# Side-chain replacements in an antibody Fv directed at a CBS domain-containing protein

An arginine in a loop of the target, a CBS domain-containing protein from a Verrucomicrobiota bacterium, meets acidic and aromatic side chains from both chains of the starting antibody Fv. All structures and outcomes here come from computed predictions of the interface, and none is measured.

Target sequence: MIHNVVDFRSVKVRDVMLPSAKVVALPPDASTREAVELSASSGLDRLPVITSGGQPAGLINVLDILLEQNGNKPLANYIRRIVTTNEEESAYRVVQQLRAARLGLAAVLDRRKNFCGIVTLEDLVRYLVSSSEARA

Starting Fv: VH: QVQLQESGPGLVKPSETLSLTCAVSGYSISDVYEWGWIRQPPGKGLEWIGSIVGLEIPFYNPSLKSRVTISVDTSKNQFSLKLSSVTAADTAVYYCAGSEWDEDLFANWGQGTLVTVSS VL: QSVLTQPPSVSAAPGQKVTISCSGSSSNIGRYGVSWYQQLPGTAPKKLIYDNSNRPSGIPDRFSGSKSGTSATLGITGLQTGDEADYYCGTYDDYDIPVFGGGTKLEIK

Predicted complex (target, then binder):
Amino acid sequence: MIHNVVDFRSVKVRDVMLPSAKVVALPPDASTREAVELSASSGLDRLPVITSGGQPAGLINVLDILLEQNGNKPLANYIRRIVTTNEEESAYRVVQQLRAARLGLAAVLDRRKNFCGIVTLEDLVRYLVSSSEARA
Amino acid sequence: QVQLQESGPGLVKPSETLSLTCAVSGYSISDVYEWGWIRQPPGKGLEWIGSIVGLEIPFYNPSLKSRVTISVDTSKNQFSLKLSSVTAADTAVYYCAGSEWDEDLFANWGQGTLVTVSS
Amino acid sequence: QSVLTQPPSVSAAPGQKVTISCSGSSSNIGRYGVSWYQQLPGTAPKKLIYDNSNRPSGIPDRFSGSKSGTSATLGITGLQTGDEADYYCGTYDDYDIPVFGGGTKLEIK
Repeated sequence: MIHNVVDFRSVKVRDVMLPSAKVVALPPDASTREAVELSASSGLDRLPVITSGGQPAGLINVLDILLEQNGNKPLANYIRRIVTTNEEESAYRVVQQLRAARLGLAAVLDRRKNFCGIVTLEDLVRYLVSSSEARA
Repeated sequence: QVQLQESGPGLVKPSETLSLTCAVSGYSISDVYEWGWIRQPPGKGLEWIGSIVGLEIPFYNPSLKSRVTISVDTSKNQFSLKLSSVTAADTAVYYCAGSEWDEDLFANWGQGTLVTVSS
Repeated sequence: QSVLTQPPSVSAAPGQKVTISCSGSSSNIGRYGVSWYQQLPGTAPKKLIYDNSNRPSGIPDRFSGSKSGTSATLGITGLQTGDEADYYCGTYDDYDIPVFGGGTKLEIK
């Protein structure tokens, strides 16, 4: 009998997300140099910007900094709005959202609207593919 | 119940700075993701001026050429707008507004205040 | 002019249905959720719809929203004389800018 059906519609964001304690992030007053260095050391090309109050209020795509040739502009010129979701949201729905948006990363909030993690399109897809293939 | 109330001078002379304050009651200013200013010239549509996100990260309309400053005073539960070097083109009703995390765009609006730029 | 295009006006009789269109592009409506606002004469905008089709608490279900591709539509059924107002669509764009339609005046005959 065969019930190896992956129901990714039942997978929640909290099951896939990187918890906030492990998130690599920038403060708003960081420099472009710090952003590039953190990207290089972490291997991440998209970095959330977390305020002093702990809110995920921005996003850096480090490529935007690198394409400008010189780092004379403040980090604030590169901060984009960050997409948010909640930890109880369906992973399937977030895949649809992130495919529509060009940024490919969302901040995850708990029921009290506190920052609790991040999720990327790559992580969601990897989780769903890994669950359907390998665990058999 | 959330309420927003704009205040400031209704008449501003050309070349001076327009200065408005939005008083928030019903909840803490720290509990809302985005606070913004939107204006509407008489008989015209809505124009976003700028916002502050997470109380710390400003986003401004590029067309206003960095004449805009938005600031927050958490101790007074208020945020403010300064628009420098005004001209008659800046005559409008000015609204403050807030956006919570679970909504896409501004949900709560103040009643608006008319600011006239005239000599 | 306005980044999002709306018809300047629409009209209908009480009790009828009307739709108001909002046309944008792949860099705004095509990627981001659409909100709709009602502005009665002399008042602030009031949100009717968010994230394309959701109603805030207190908004009756005779107001509806939808999105297809780069266009959004506000539907109003059971029109009442109190619905006479300006209606605006709004969303974010790829440059983090809130953008609004030019507004549609609804006239009730």

The prefixes H: and L: mark the binder's heavy and light chains, and unprefixed residues belong to the target. Numbering is sequential along each chain.

The arginine, R81, forms a salt bridge with H:E34 and lies against H:F59, L:Y92 and L:D96. Around it, CDR-H2 covers a patch including P28, T51, S52, A57 and I79, while CDR-H3 reaches L109 and K113. Light-chain aspartates pair with R80, R93 and R102. Each design is made from, and compared with, the best design so far, initially this Fv.

## 1. L:D94->N

Our model suggests that L:D94->N has little effect on recognition of the target. In CDR-L3, the aspartate forms a salt bridge with R102 and a hydrogen bond from its backbone to R80, whereas the neutral asparagine only grazes both. Elsewhere, H:W101 loses some packing, H:Y33 gains a hydrogen bond to the P56 backbone, and H:E100 pairs with K113. These changes may offset one another, and the replacement is not kept.

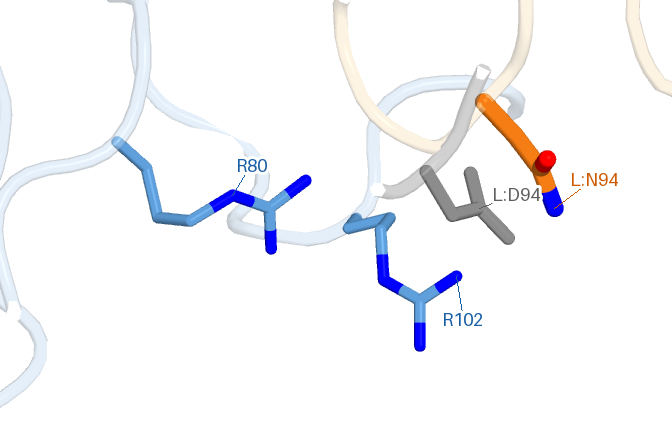
L:D94->N near R80 and R102, with the old side chain gray, the new one orange and target residues blue. Throughout, dashed lines are the polar contacts of just the one model drawn; the description keeps to bonds found in a majority of the models.

## 2. H:V53->I

If the binder undergoes H:V53->I, its complex with the target is predicted to form less readily. This CDR-H2 valine rests on A57, and isoleucine keeps that contact while also reaching R81. The extra methylene may crowd a space that valine already fills. Valine stays.

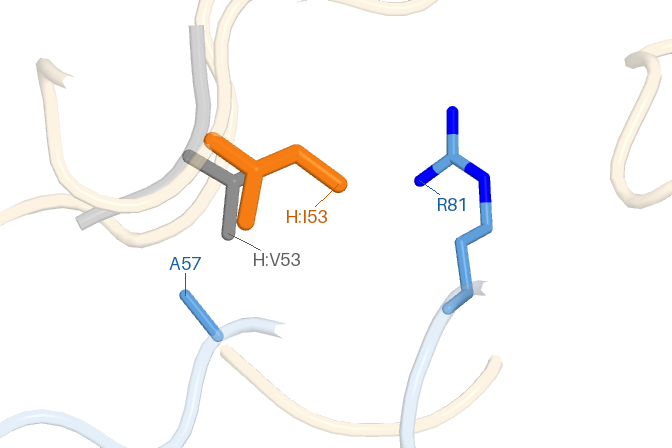
H:V53->I beside A57 and R81.

## 3. H:D102->V

The expected effect of H:D102->V is to reduce binding. The CDR-H3 aspartate forms a salt bridge with K113, which valine exchanges for nonpolar contact with V83. H:W101 also loses contact with Q55 and P56, and H:I57 with T51. The new packing apparently cannot repay these losses, so the starting Fv remains the best design so far.

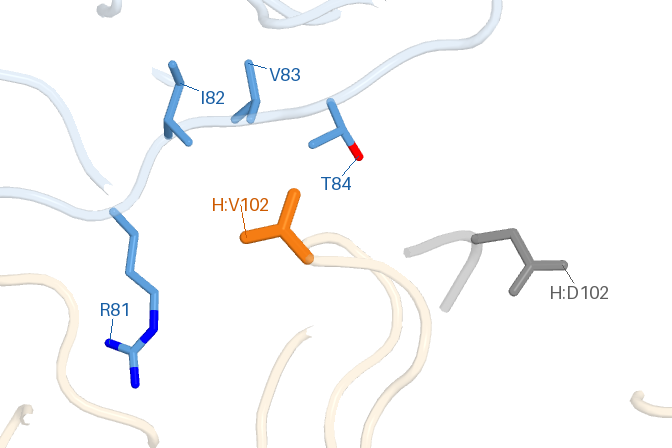
H:D102->V near R81, I82, V83 and T84, with the old binder laid onto the new pose.

## 4. L:D94->S

The model indicates that L:D94->S leaves the interface about as strong as before. Serine only brushes R80, giving up the backbone hydrogen bond and the R102 salt bridge. L:D96 loses its packing against R80, but L:R31 no longer sits near the like charge of R102. Together with the asparagine result, this suggests that the charge at L:D94 is dispensable. The replacement is not carried forward.

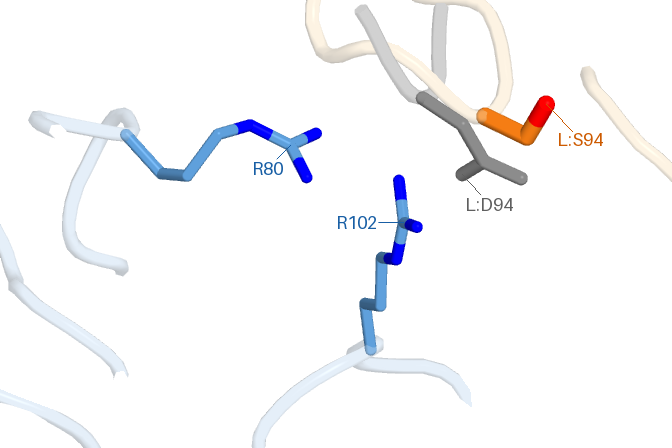
L:D94->S with R80 and R102.

## 5. H:I57->V

For H:I57->V, the predicted outcome is a gain of affinity. The CDR-H2 isoleucine contacts P28, V49, T51, A57 and I79, and the shorter valine retains P28, A57 and I79. H:Y33 gains a hydrogen bond to the P56 backbone, while packing is lost between H:W101 and Q55 and between L:D96 and R80. A smaller branched side chain may let the neighboring loops settle better while still covering the nonpolar patch. This becomes the best design so far.

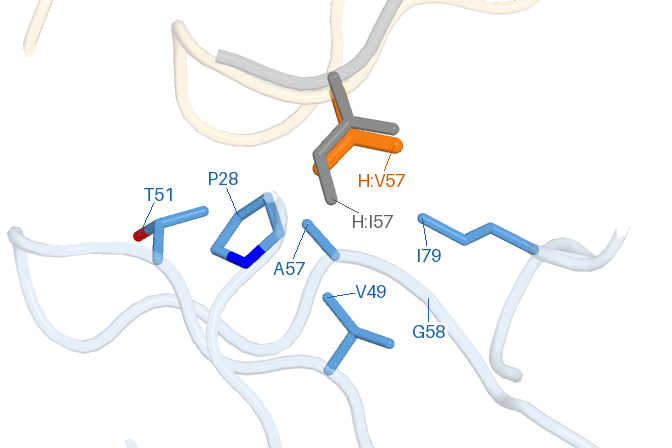
H:I57->V among P28, V49, T51, A57, G58 and I79.

## 6. H:W101->Y

Introducing H:W101->Y keeps the binder's computed affinity about the same. In the best design so far, this CDR-H3 tryptophan lies against K113. Tyrosine preserves that contact, touches L109 and forms a hydrogen bond with Q55, while H:Y33 gains contact with T84. Either aromatic ring seems able to cover the lysine's long aliphatic stem. Tryptophan is retained.

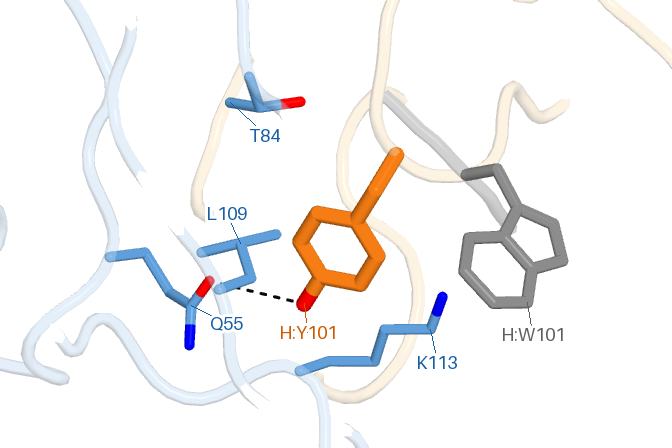
H:W101->Y with Q55, T84, L109 and K113.

## 7. H:E56->Y

Our model suggests that H:E56->Y severely hinders recognition of the target. The CDR-H2 glutamate fits against T51 and S52 and forms hydrogen bonds with both the backbone and side chain of S52. The tyrosine variant cannot be placed reliably on the target, so its contacts are unknown. A bulky ring probably cannot reproduce the carboxylate's hold on this loop, and glutamate stays.

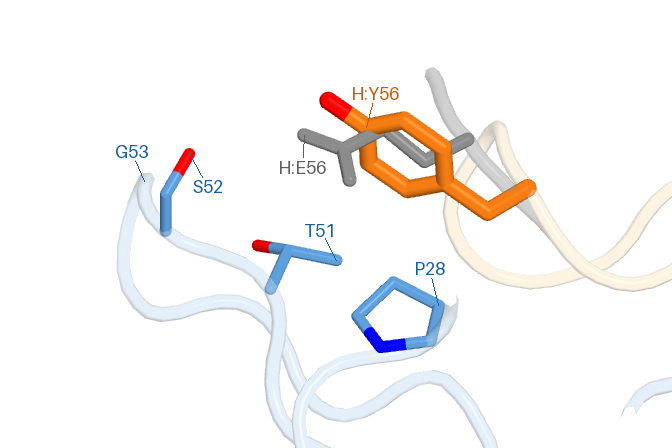
H:E56->Y with P28, T51, S52 and G53.

## 8. H:F59->D

With H:F59->D, the complex is predicted to form far less readily. The CDR-H2 phenylalanine spreads across I79, R80 and R81, and the variant yields no trustworthy binding arrangement. Although aspartate might seem suited to neighboring arginines, the position probably needs a broad nonpolar face against the isoleucine and the arginine stems. The replacement is dropped.

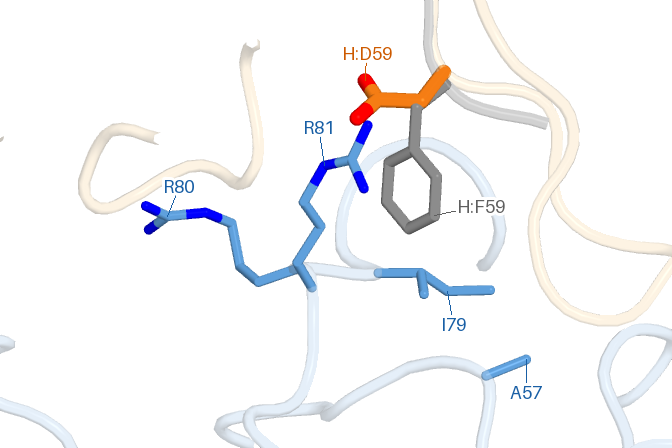
H:F59->D near A57, I79, R80 and R81, with the variant laid onto the earlier design's pose.

## 9. H:V53->Q

What H:V53->Q does is sharply reduce modelled binding. Like isoleucine, glutamine extends beyond valine's contact with A57 to touch R81. Here the binder shifts on the target: H:Y33 gains contact with T84 but loses its hydrogen bond to P56, and H:E56 loses its hydrogen bonds to S52. Both a polar and a nonpolar enlargement fare worse, which points to limited room. Valine again stays.

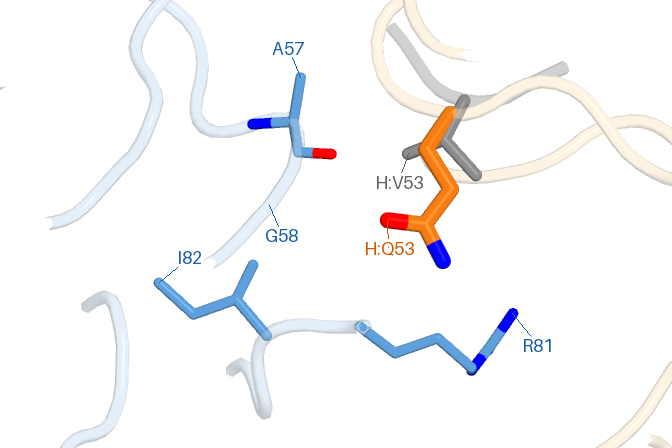
H:V53->Q beside A57, G58, R81 and I82.

## 10. L:Y95->N

According to the model, L:Y95->N strengthens the interface with the target. Tyrosine and asparagine both make only glancing contact with R80 from CDR-L3, so their own contacts do not explain the result. The benefit may be indirect, since L:R31 gains a hydrogen bond to the A100 backbone and L:D96 regains its packing against R80. This design, which also carries H:I57->V, becomes the best design so far.

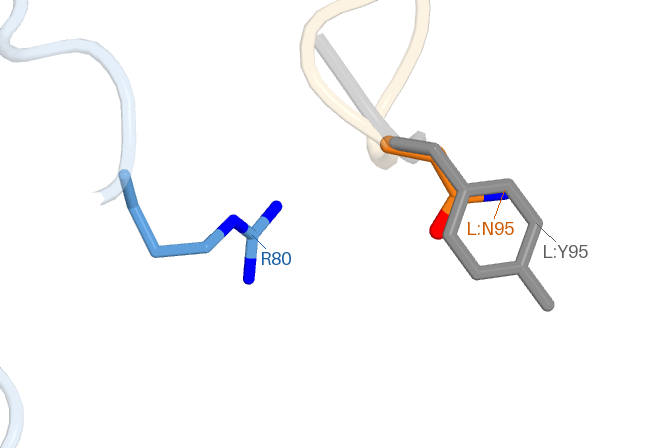
L:Y95->N next to R80.

## 11. H:E56->I

The prediction for H:E56->I is a large loss of affinity. Isoleucine touches P28 in place of T51 and S52, and its side chain cannot form glutamate's hydrogen bonds. H:V57 loses its own contact with P28, and H:Y33 its bond to the P56 backbone. As with tyrosine, the likely cost is the loss of a polar group fitted to S52. The replacement is discarded.

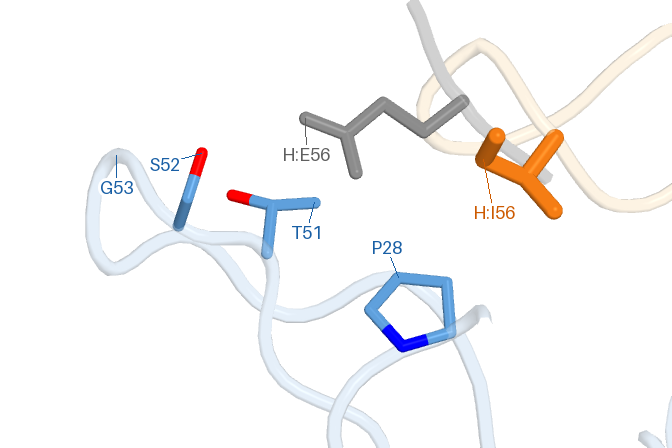
H:E56->I with P28, T51, S52 and G53.

## 12. L:P98->V

Introducing L:P98->V is expected to leave affinity essentially unchanged. Proline and valine alike sit at the fringe of R81, suggesting that this CDR-L3 position contributes little directly. H:D102 gains a hydrogen bond to T84 without evident overall benefit. Proline is retained.

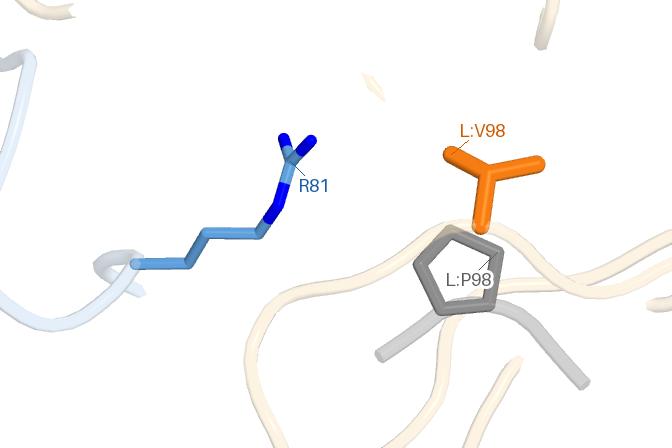
L:P98->V near R81.

## 13. H:G54->F

Our model suggests that H:G54->F hinders recognition of the target. The CDR-H2 glycine lies just within reach of T51 and Q55, whereas phenylalanine presses against Q55, P56 and A57. Meanwhile, H:Y33 loses its hydrogen bond to the P56 backbone and H:E56 its packing against S52. The ring appears to disturb interactions worth more than those it adds, and glycine stays.

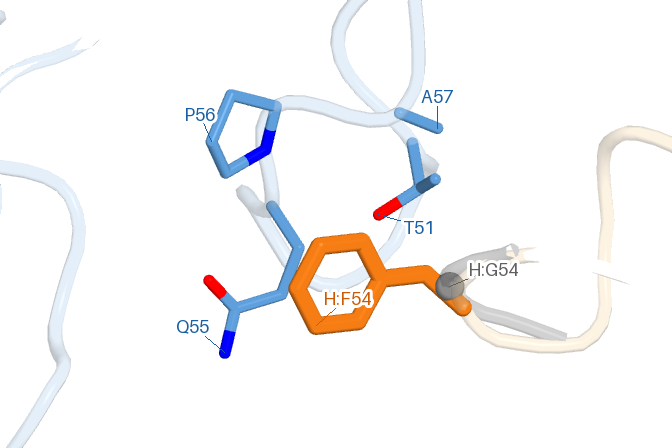
H:G54->F among T51, Q55, P56 and A57.

## 14. H:F59->L

If the binder undergoes H:F59->L, the complex is expected to form far less readily. Leucine keeps phenylalanine's contacts with I79 and R81 but not R80, and L:R31 loses its hydrogen bond to A100. Taken with the aspartate result, this suggests that the flat aromatic ring matters beyond its hydrophobicity, perhaps because it spans the adjacent arginines. The replacement is not kept.

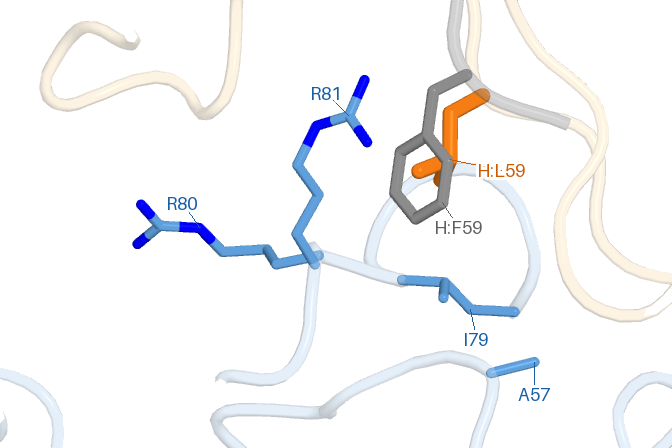
H:F59->L with A57, I79, R80 and R81.

## The best design and what the target favors

The best design overall combines H:I57->V and L:Y95->N. It is predicted to bind better than the starting Fv, and its interface is modelled with confidence.

Final Fv: VH: QVQLQESGPGLVKPSETLSLTCAVSGYSISDVYEWGWIRQPPGKGLEWIGSIVGLEVPFYNPSLKSRVTISVDTSKNQFSLKLSSVTAADTAVYYCAGSEWDEDLFANWGQGTLVTVSS VL: QSVLTQPPSVSAAPGQKVTISCSGSSSNIGRYGVSWYQQLPGTAPKKLIYDNSNRPSGIPDRFSGSKSGTSATLGITGLQTGDEADYYCGTYDDNDIPVFGGGTKLEIK

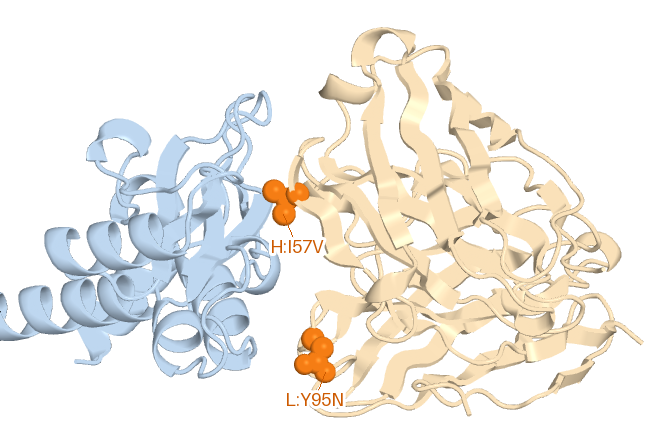
The whole final complex, with the target pale blue, the binder pale orange and the side chains changed by H:I57->V and L:Y95->N as orange spheres.

The predictions favor a closely fitted CDR-H2: an aromatic ring at H:F59 across I79, R80 and R81, a hydrogen-bonding carboxylate at H:E56 for S52, and compact nonpolar side chains at H:V53 and H:V57 around A57. In CDR-L3, they prefer the smaller, polar L:N95 to tyrosine.

Acidic residues meet the target's basic ones, with H:E34 at R81, L:D96 at R80, L:D51 at R93 and H:E100 at K113, although no replacement tests these pairs. L:D94 tolerates asparagine or serine, H:W101 tyrosine, and L:P98 valine.

The predictions disfavor enlarging H:V53, placing a bulky ring at H:G54, exchanging the acidic H:D102 for valine, and giving up either the carboxylate of H:E56 or the ring of H:F59.